Antibody Fv designs against a Lactobacillus DUF910 protein

The target is a DUF910 domain-containing protein from an unclassified Lactobacillus, and the sequence used may be just one domain of it. Its site is a helical surface where hydrophobic and aromatic side chains lie among acidic and basic ones. Every structure and binding effect described here is computed, and none is measured.

Target sequence: MFDVDKIKHYYNVLDLLKEFNIYIHLGSRLDDLELTEVELNRLYRAKLIDKKIYVRAMTIVEGEVRKEKGNE

Starting Fv: VH: QVQLVQSGGEVKKPGASVKVSCKASGYNITKYPTSWVRQAPGQGLEWMGWISPDLDLTKYAQKVQGRVSMTIDTHTSTANMELRSLRSDDTAVYYCAKNEGDDDDFPFFTSPGVWGQGTTVTVSS VL: DVVMTQSPLSLPVTLGQPASISCRSSQSLQKFDGPAQLSWFQQRPGQSPRRLIYKVSNRASGVPDRFSGSGSGTDFTLKISRVEAEDVGVYYCMQSLLGLYTFGGGTKVEIK

Backbone model:
């Protein structure tokens, strides 16, 4: 599944996490995003996703976090 | 050993574009991000972005987003930065740098280690 | 965006004496259980910048051991244990959290 070129939006990151039976829905956008970062880091540290995938996914999530904090 | 040699200085008019080149030697340019940093006269350092062929990823500072393009020519081991729609406040010395660091556990966490000599870009009417 | 604030802006020092430069970030530079993502750079007059310290306290290759870094969270310090004439220049901190870099405004070190 792990084609880095198909990871372009946050929903693609959520789809990536679903491949590992990880489902993110805490009820707040910022909380969801922060848990997504934690789970991506966990997968990378466990060597379940490679560096290219991890960096691409984290970049997308970080961009969403910045949008969310900029709306405050 | 590791060396970054930049293209010569340029004088441009507002509204034009500039392309600064940075030739890397002593390492594989695709394996490390290349950062671009500028410094206006008498001012501090301002990060513009970095590009990593290995990660297939480019990041730009928000201030220049939309006006900057960074590319790597792997055949010539050259990094290029193009800045468009130049303004007088784009007058600066532009540096390229090889990012270095221990990133195996935390891939984002490199920083500019080896720097080029700088390229002066002057934007004046 | 992470804002980096350095103090002092100008630091006149006596040769052979210690010097200390402070850097503060607008948010924590530590993510997960990793090290804080803070580096220090030196720019001597008329020269390109040179990396001194990365990940708070790791000296870059060729950097003398009189330079040391410390700190955590949002507060960081660069120390020069015994200032030498060649240490004149401007020092910058930089955060690199999640691959988006911000430099501090710089601290000019001069010999009095």

Numbering runs sequentially along each chain and follows no antibody scheme. Initially, heavy-chain CDR-H2 meets target K51, V55 and R56, while CDR-H3 lies against target Y44, Y54, V55 and M58. Light-chain CDR-L1 reaches target E37, V38, N41 and R45, and CDR-L3 reaches target E62 and R66. Each variant is built on and compared with the reference, the best design up to that point.

1. Status of heavy-chain F106P: predicted affinity improves over the starting design. The phenylalanine in CDR-H3 only grazes target R45, whereas proline rests against target Y44, R45 and Y54. Salt bridges also appear from heavy-chain D54 to target K51 and from heavy-chain D105 to target R45. The compact, rigid ring probably helps the loop settle onto the helices. This variant becomes the reference.

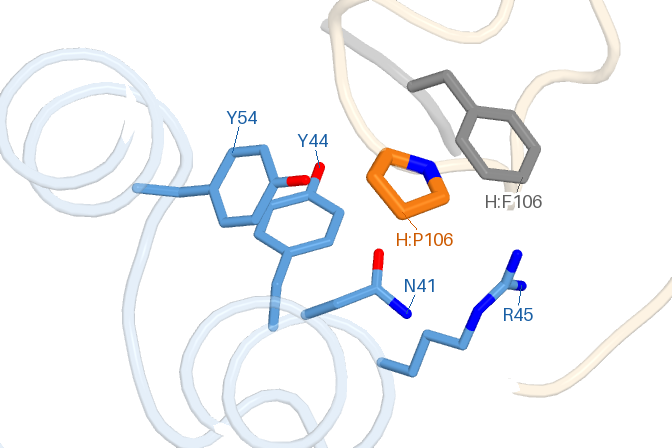
Heavy-chain F106P near target N41, Y44, R45 and Y54, with the old side chain gray, the new one orange and target residues blue. Here and below, any dashes link polar atoms that lie close in one sampled model; a bond that most other predictions lack is treated as absent in the text.

2. Put simply, light-chain K31R is predicted to make the binder stick less tightly. Arginine keeps the salt bridge to target E37 but lacks the lysine's packing against it, and neighboring light-chain F32 loses target E37 and N41. New contacts elsewhere do not compensate. The broader arginine tip may fit less well despite its matching charge, and lysine stays.

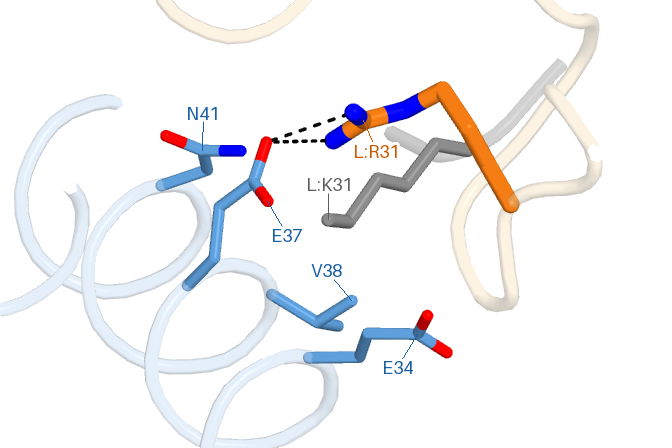
Light-chain K31R with target E34, E37, V38 and N41.

3. In the heavy-chain L55M/P106W variant, predicted recognition of the target is poorer than in the reference. Methionine covers target K51 and V55 just as leucine does. Tryptophan, however, finds no lasting contact where proline meets target Y44, R45 and Y54, and the bridge from heavy-chain D105 to target R45 disappears. The large ring is the likelier cause, although the replacements are not separated. Neither is kept.

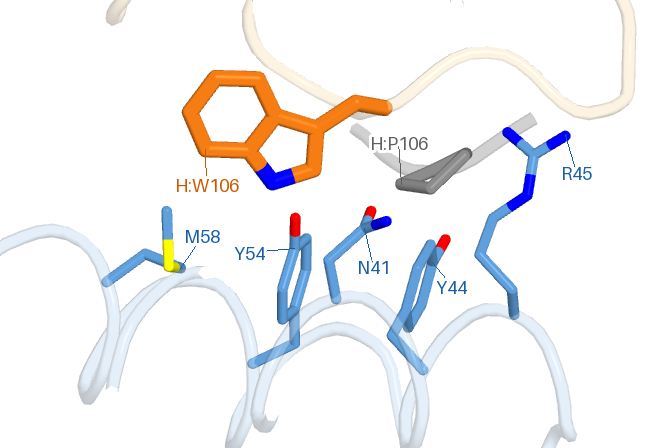
Heavy-chain P106W with target N41, Y44, R45, Y54 and M58.

4. With heavy-chain P107D and light-chain L98E, the modelled interaction is about as strong as before. Aspartate gives up the proline's packing on target Y44, K51, Y54 and V55, and the binder shifts. Glutamate, replacing a leucine that hardly reaches the target, forms a salt bridge with target R66, though it sits near the like charges of target E37 and E62. A loss and a gain may be cancelling. The reference is unchanged.

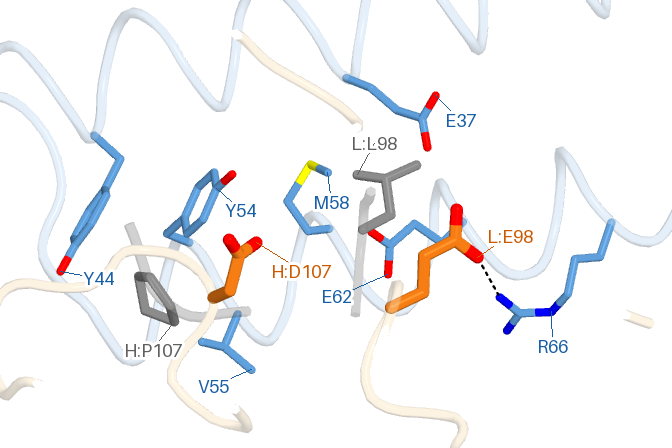
Light-chain L98E and heavy-chain P107D with target E37, Y44, Y54, V55, M58, E62 and R66.

5. Once light-chain G34Y/L98R is made, the binder is expected to grip more tightly than the reference does. Tyrosine lies against target V38, N41 and R42, a surface that glycine leaves unused. Arginine extends along target E37, E62 and V65 and pairs with the charge of E37, despite the nearby positive charge of target K69. Either could supply the gain, and both enter the reference.

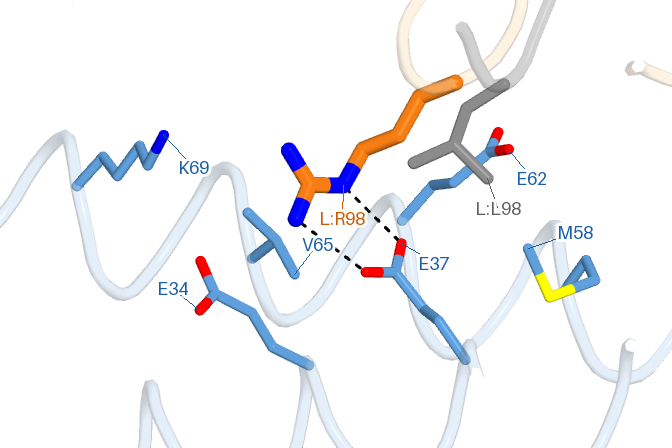
Light-chain L98R with target E34, E37, M58, E62, V65 and K69.

6. Heavy-chain L55Q/D105E greatly weakens predicted binding. The variant yields no reliable bound arrangement, so its contacts cannot be read. In the reference, leucine covers target K51 and V55, and aspartate bridges to target R45. A polar amide may suit that greasy spot poorly, or the longer acid may misplace its charge. Both replacements are discarded.

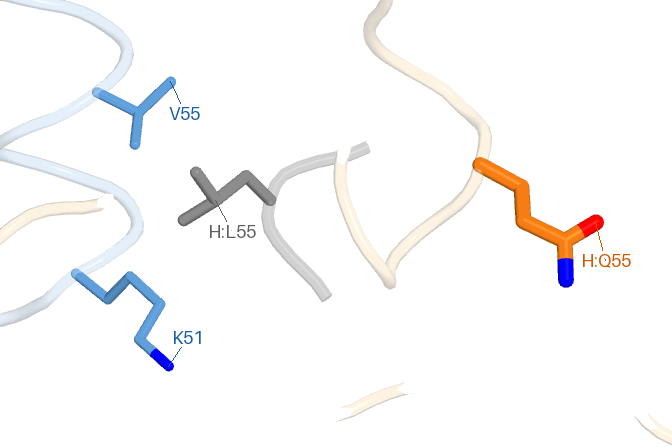
Heavy-chain L55Q, laid onto the earlier design's pose, with target K51 and V55.

7. Status of heavy-chain D105G with light-chain Y34Q/R98Y: computed affinity falls far below the reference. Glycine cannot form the aspartate's bridge to target R45, and glutamine only brushes R45 in place of the tyrosine's broad packing. The new tyrosine at light-chain 98 meets target M58 and E62 but has no charge to offer target E37. The binder shifts, the blame cannot be divided, and nothing carries forward.

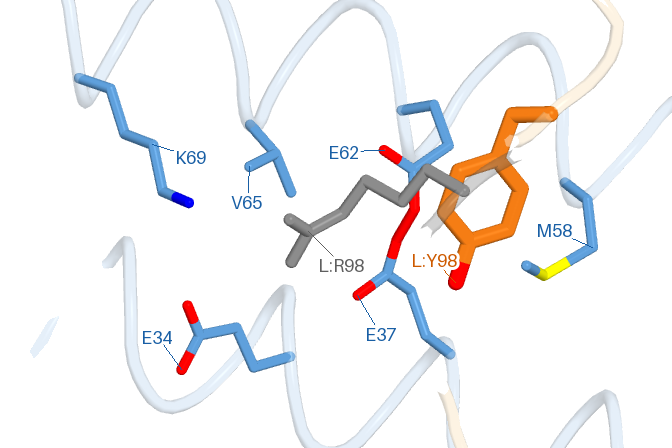
Light-chain R98Y with target E34, E37, M58, E62, V65 and K69.

8. Put simply, heavy-chain F108Y with light-chain F32L/R98M makes the modelled binder stick much less tightly. Tyrosine gains a hydrogen bond to target T59. Leucine meets target E37, V38 and N41, whereas the reference phenylalanine lies on target L26, E34, L35 and V38. Methionine gives up the arginine's bridge to target E37, and in the shifted pose heavy-chain K59 and D105 lose their bridges too. These losses may outweigh the new bonds, and the reference stands.

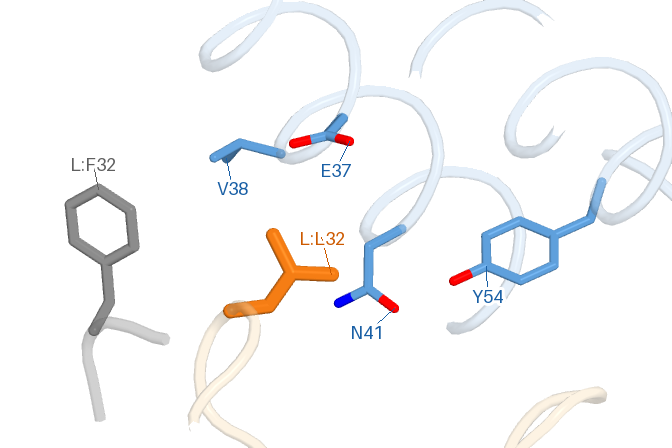
Light-chain F32L with target E37, V38, N41 and Y54, the old binder laid onto the new pose.

9. In the variant combining heavy-chain P106D with light-chain Y34R/R98L, predicted recognition is poorer than in the reference. Aspartate only skims target Y54, where proline contacts target N41, Y44 and Y54. The new arginine hydrogen-bonds to target N41 but brings positive charge close to target R45, while leucine forfeits the bridge to target E37. The pose moves, and lost packing and repulsion could both contribute. None of these is retained.

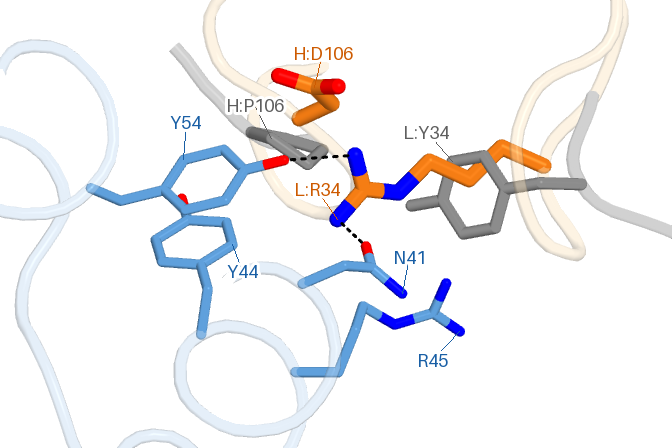
Light-chain Y34R and heavy-chain P106D with target N41, Y44, R45 and Y54, the old binder laid onto the new pose.

10. Due to heavy-chain D105T/F109L, the predicted interaction is severely undermined. The model cannot place this variant on the target with confidence. Threonine lacks the charge that pairs aspartate with target R45, and leucine replaces a ring lying against target N41. Either might also disturb the shape of CDR-H3, and both are dropped.

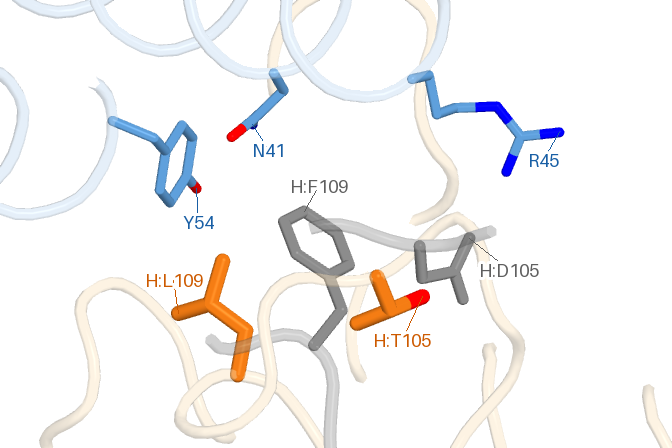
Heavy-chain F109L and D105T, laid onto the earlier design's pose, with target N41, R45 and Y54.

11. Once heavy-chain D104Q and light-chain D33Y are made, the binder is predicted to grip more loosely. In the reference, these aspartates bridge to target R45 and R42, respectively. Glutamine keeps only a faint touch on R45, and the new tyrosine lies on target V38 while light-chain Y34 loses V38 and R42. This basic patch appears to prefer acidic partners, and both aspartates stay.

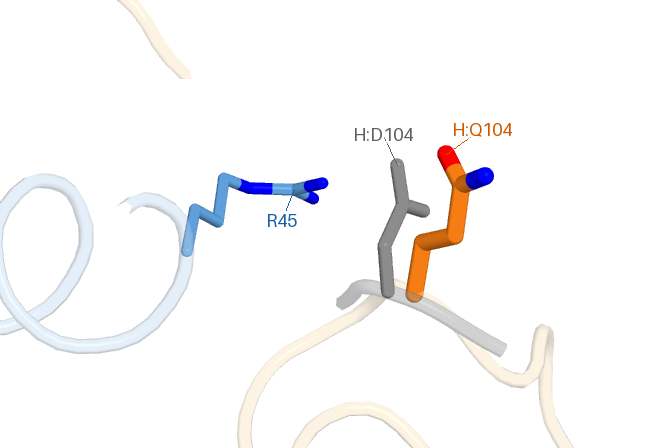
Heavy-chain D104Q with target R45.

12. Heavy-chain L57A with light-chain N58S/R98E improves predicted binding. Alanine, like leucine, scarcely touches target V55, and light-chain 58 has no regular contact before or after. Glutamate trades the arginine's bridge to target E37 for one to target R66, despite lying near target E37 and E62. The binder shifts, letting heavy-chain D56 rest on target K52 and pair with target R56, while heavy-chain D105 loses target R45. The new seating may explain the gain, but no single replacement can be credited. All three join the reference.

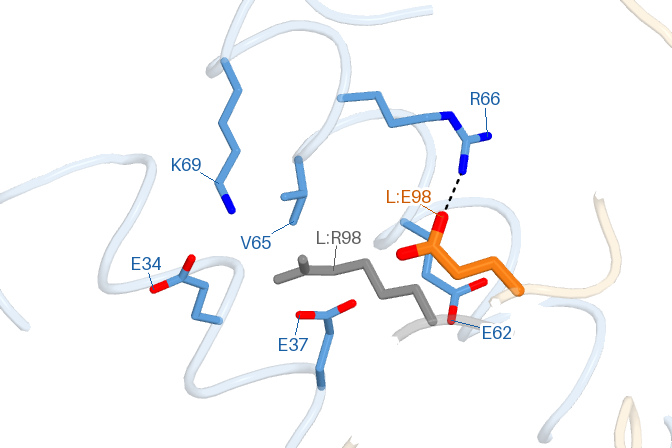
Light-chain R98E with target E34, E37, E62, V65, R66 and K69.

13. Status of heavy-chain A57S: predicted affinity drops sharply from the reference. Both side chains make only marginal contact with target V55, and the contacts do not explain the loss. Since leucine and alanine both serve in favored designs, this part of CDR-H2 may prefer a nonpolar residue. Alanine is kept.

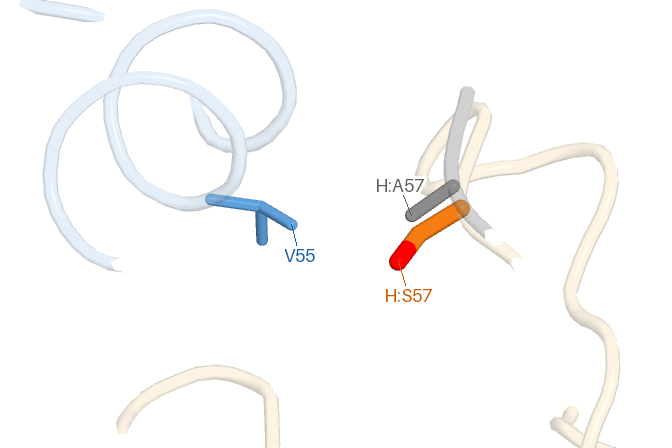
Heavy-chain A57S with target V55.

14. Put simply, light-chain D33W/Y34W is expected to loosen binding. Tryptophan 33 spreads over target N41, R42 and R45 but sacrifices the aspartate's bridge to R45. Tryptophan 34 preserves the tyrosine's hydrogen bond to target N41 and lies on target Y44 and R45. Nearby, light-chain K31 loses its bridge to target E62, and light-chain F32 loses target M58. Extra aromatic surface apparently cannot repay these losses, so the reference remains.

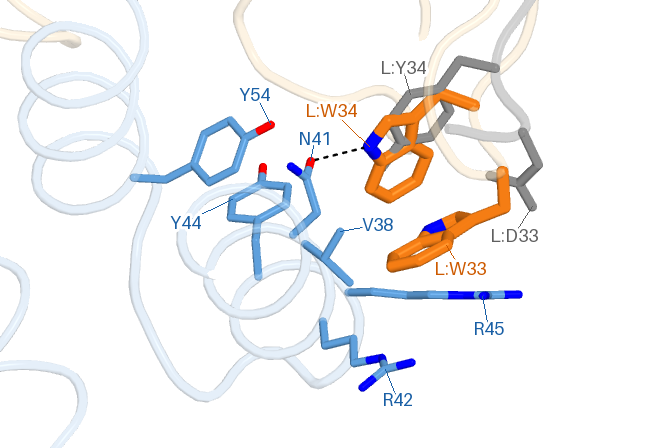
Light-chain Y34W and D33W with target V38, N41, R42, Y44, R45 and Y54.

15. In the variant with heavy-chain L55E/F108Y and light-chain Y34Q, computed recognition is far poorer than in the reference. Locally, much looks favorable: glutamate bridges to target K51, the new tyrosine hydrogen-bonds to target T59, and glutamine keeps the bond to target N41. Yet the binder shifts, heavy-chain D54 loses target K51, and heavy-chain D56 leaves target K52. Burying more polar groups against the hydrophobic patch may be costly. The set is rejected.

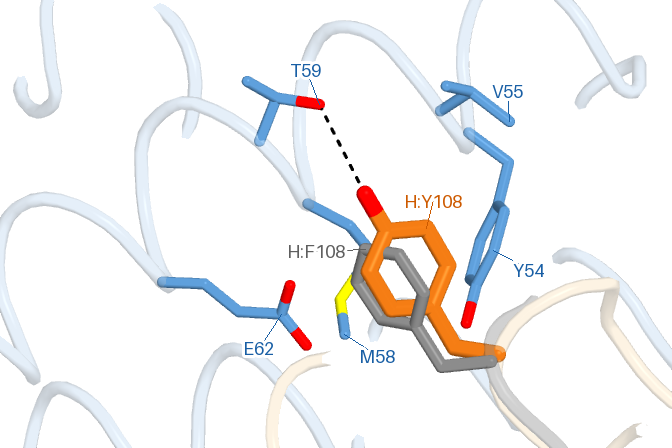
Heavy-chain F108Y with target Y54, V55, M58, T59 and E62, the old binder laid onto the new pose.

16. Due to heavy-chain D56N and light-chain L100V, the modelled interaction is strongly undermined. Asparagine still rests on target K52 and removes a like-charge pairing with target D5, but it loses the bridge to target R56. Valine loses the leucine's slight touch on target R66, and heavy-chain K59 no longer hydrogen-bonds to target T59. The missing salt bridge is the most plausible cause, though it is not tested alone. Neither replacement is adopted.

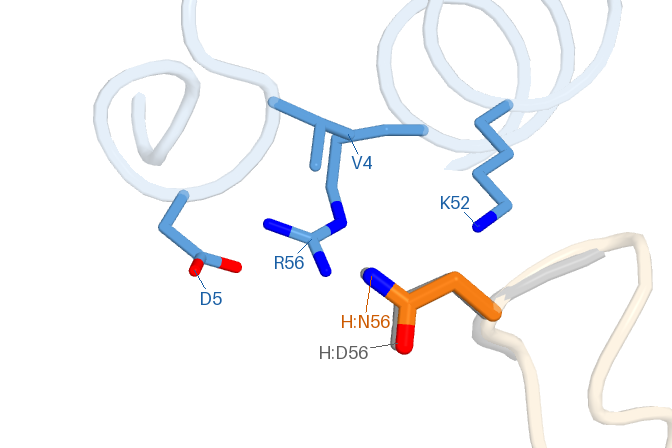
Heavy-chain D56N with target V4, D5, K52 and R56.

17. Once light-chain F32M is made, the binder is predicted to grip far more loosely. Phenylalanine spans target E37, V38, N41 and M58, while methionine holds only V38 and N41. A broad, rigid ring seems to fill this space between helices better than a flexible chain. Phenylalanine stays.

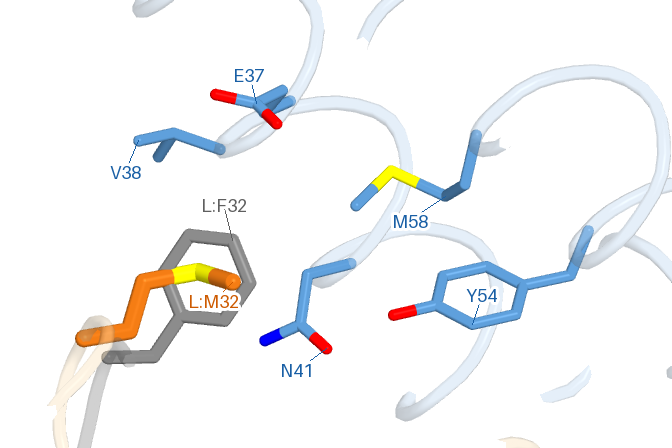
Light-chain F32M with target E37, V38, N41, Y54 and M58.

The best design overall is variant 12, which carries heavy-chain L57A/F106P and light-chain G34Y/N58S/L98E relative to the start. Its predicted binding is far better than that of the starting Fv, and its interface is modelled with confidence.

Final Fv: VH: QVQLVQSGGEVKKPGASVKVSCKASGYNITKYPTSWVRQAPGQGLEWMGWISPDLDATKYAQKVQGRVSMTIDTHTSTANMELRSLRSDDTAVYYCAKNEGDDDDPPFFTSPGVWGQGTTVTVSS VL: DVVMTQSPLSLPVTLGQPASISCRSSQSLQKFDYPAQLSWFQQRPGQSPRRLIYKVSSRASGVPDRFSGSGSGTDFTLKISRVEAEDVGVYYCMQSLEGLYTFGGGTKVEIK

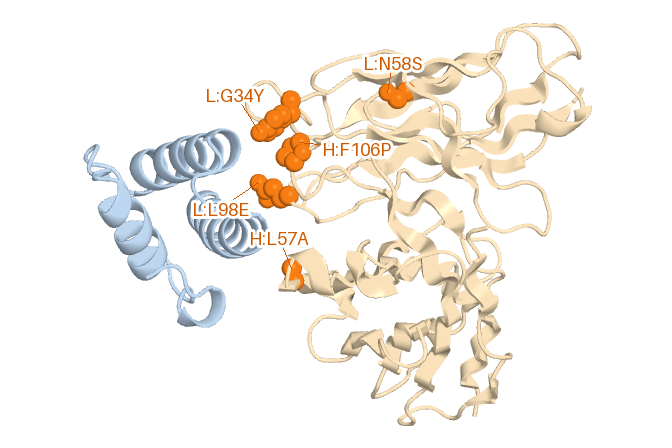
The whole final complex, with the target pale blue, the binder pale orange and side chains that differ from the start as orange spheres.

For this target, the predictions favor a hydrophobic center ringed by matched charges. Heavy-chain L55, P107 and F108 gather around target V55, with P107 also covering target Y44 and Y54. Light-chain 32 does best as phenylalanine across target E37, V38, N41 and M58, and light-chain Y34 adds packing and a hydrogen bond at target N41. Proline is preferred at heavy-chain 106 and a nonpolar residue at heavy-chain 57, although neither is a main contact in the final pose.

At the rim, the favored design sets acids against the target's bases: heavy-chain D54 at target K51, heavy-chain D56 at target R56, light-chain D33 at target R45 and light-chain E98 at target R66. Light-chain K31 serves target E37 and E62, and heavy-chain K59 hydrogen-bonds to target T59. Light-chain 98 has partners of both signs nearby, and either charge appears in an improved design.

The clearest things to avoid, each predicted to hurt on its own, are light-chain F32M, light-chain K31R and heavy-chain A57S. Combined replacements also argue, less directly, against polar residues at heavy-chain 55, tyrosine at heavy-chain 108, replacing P106 or D105 in the heavy chain, and neutralizing the acids that face the target's arginines.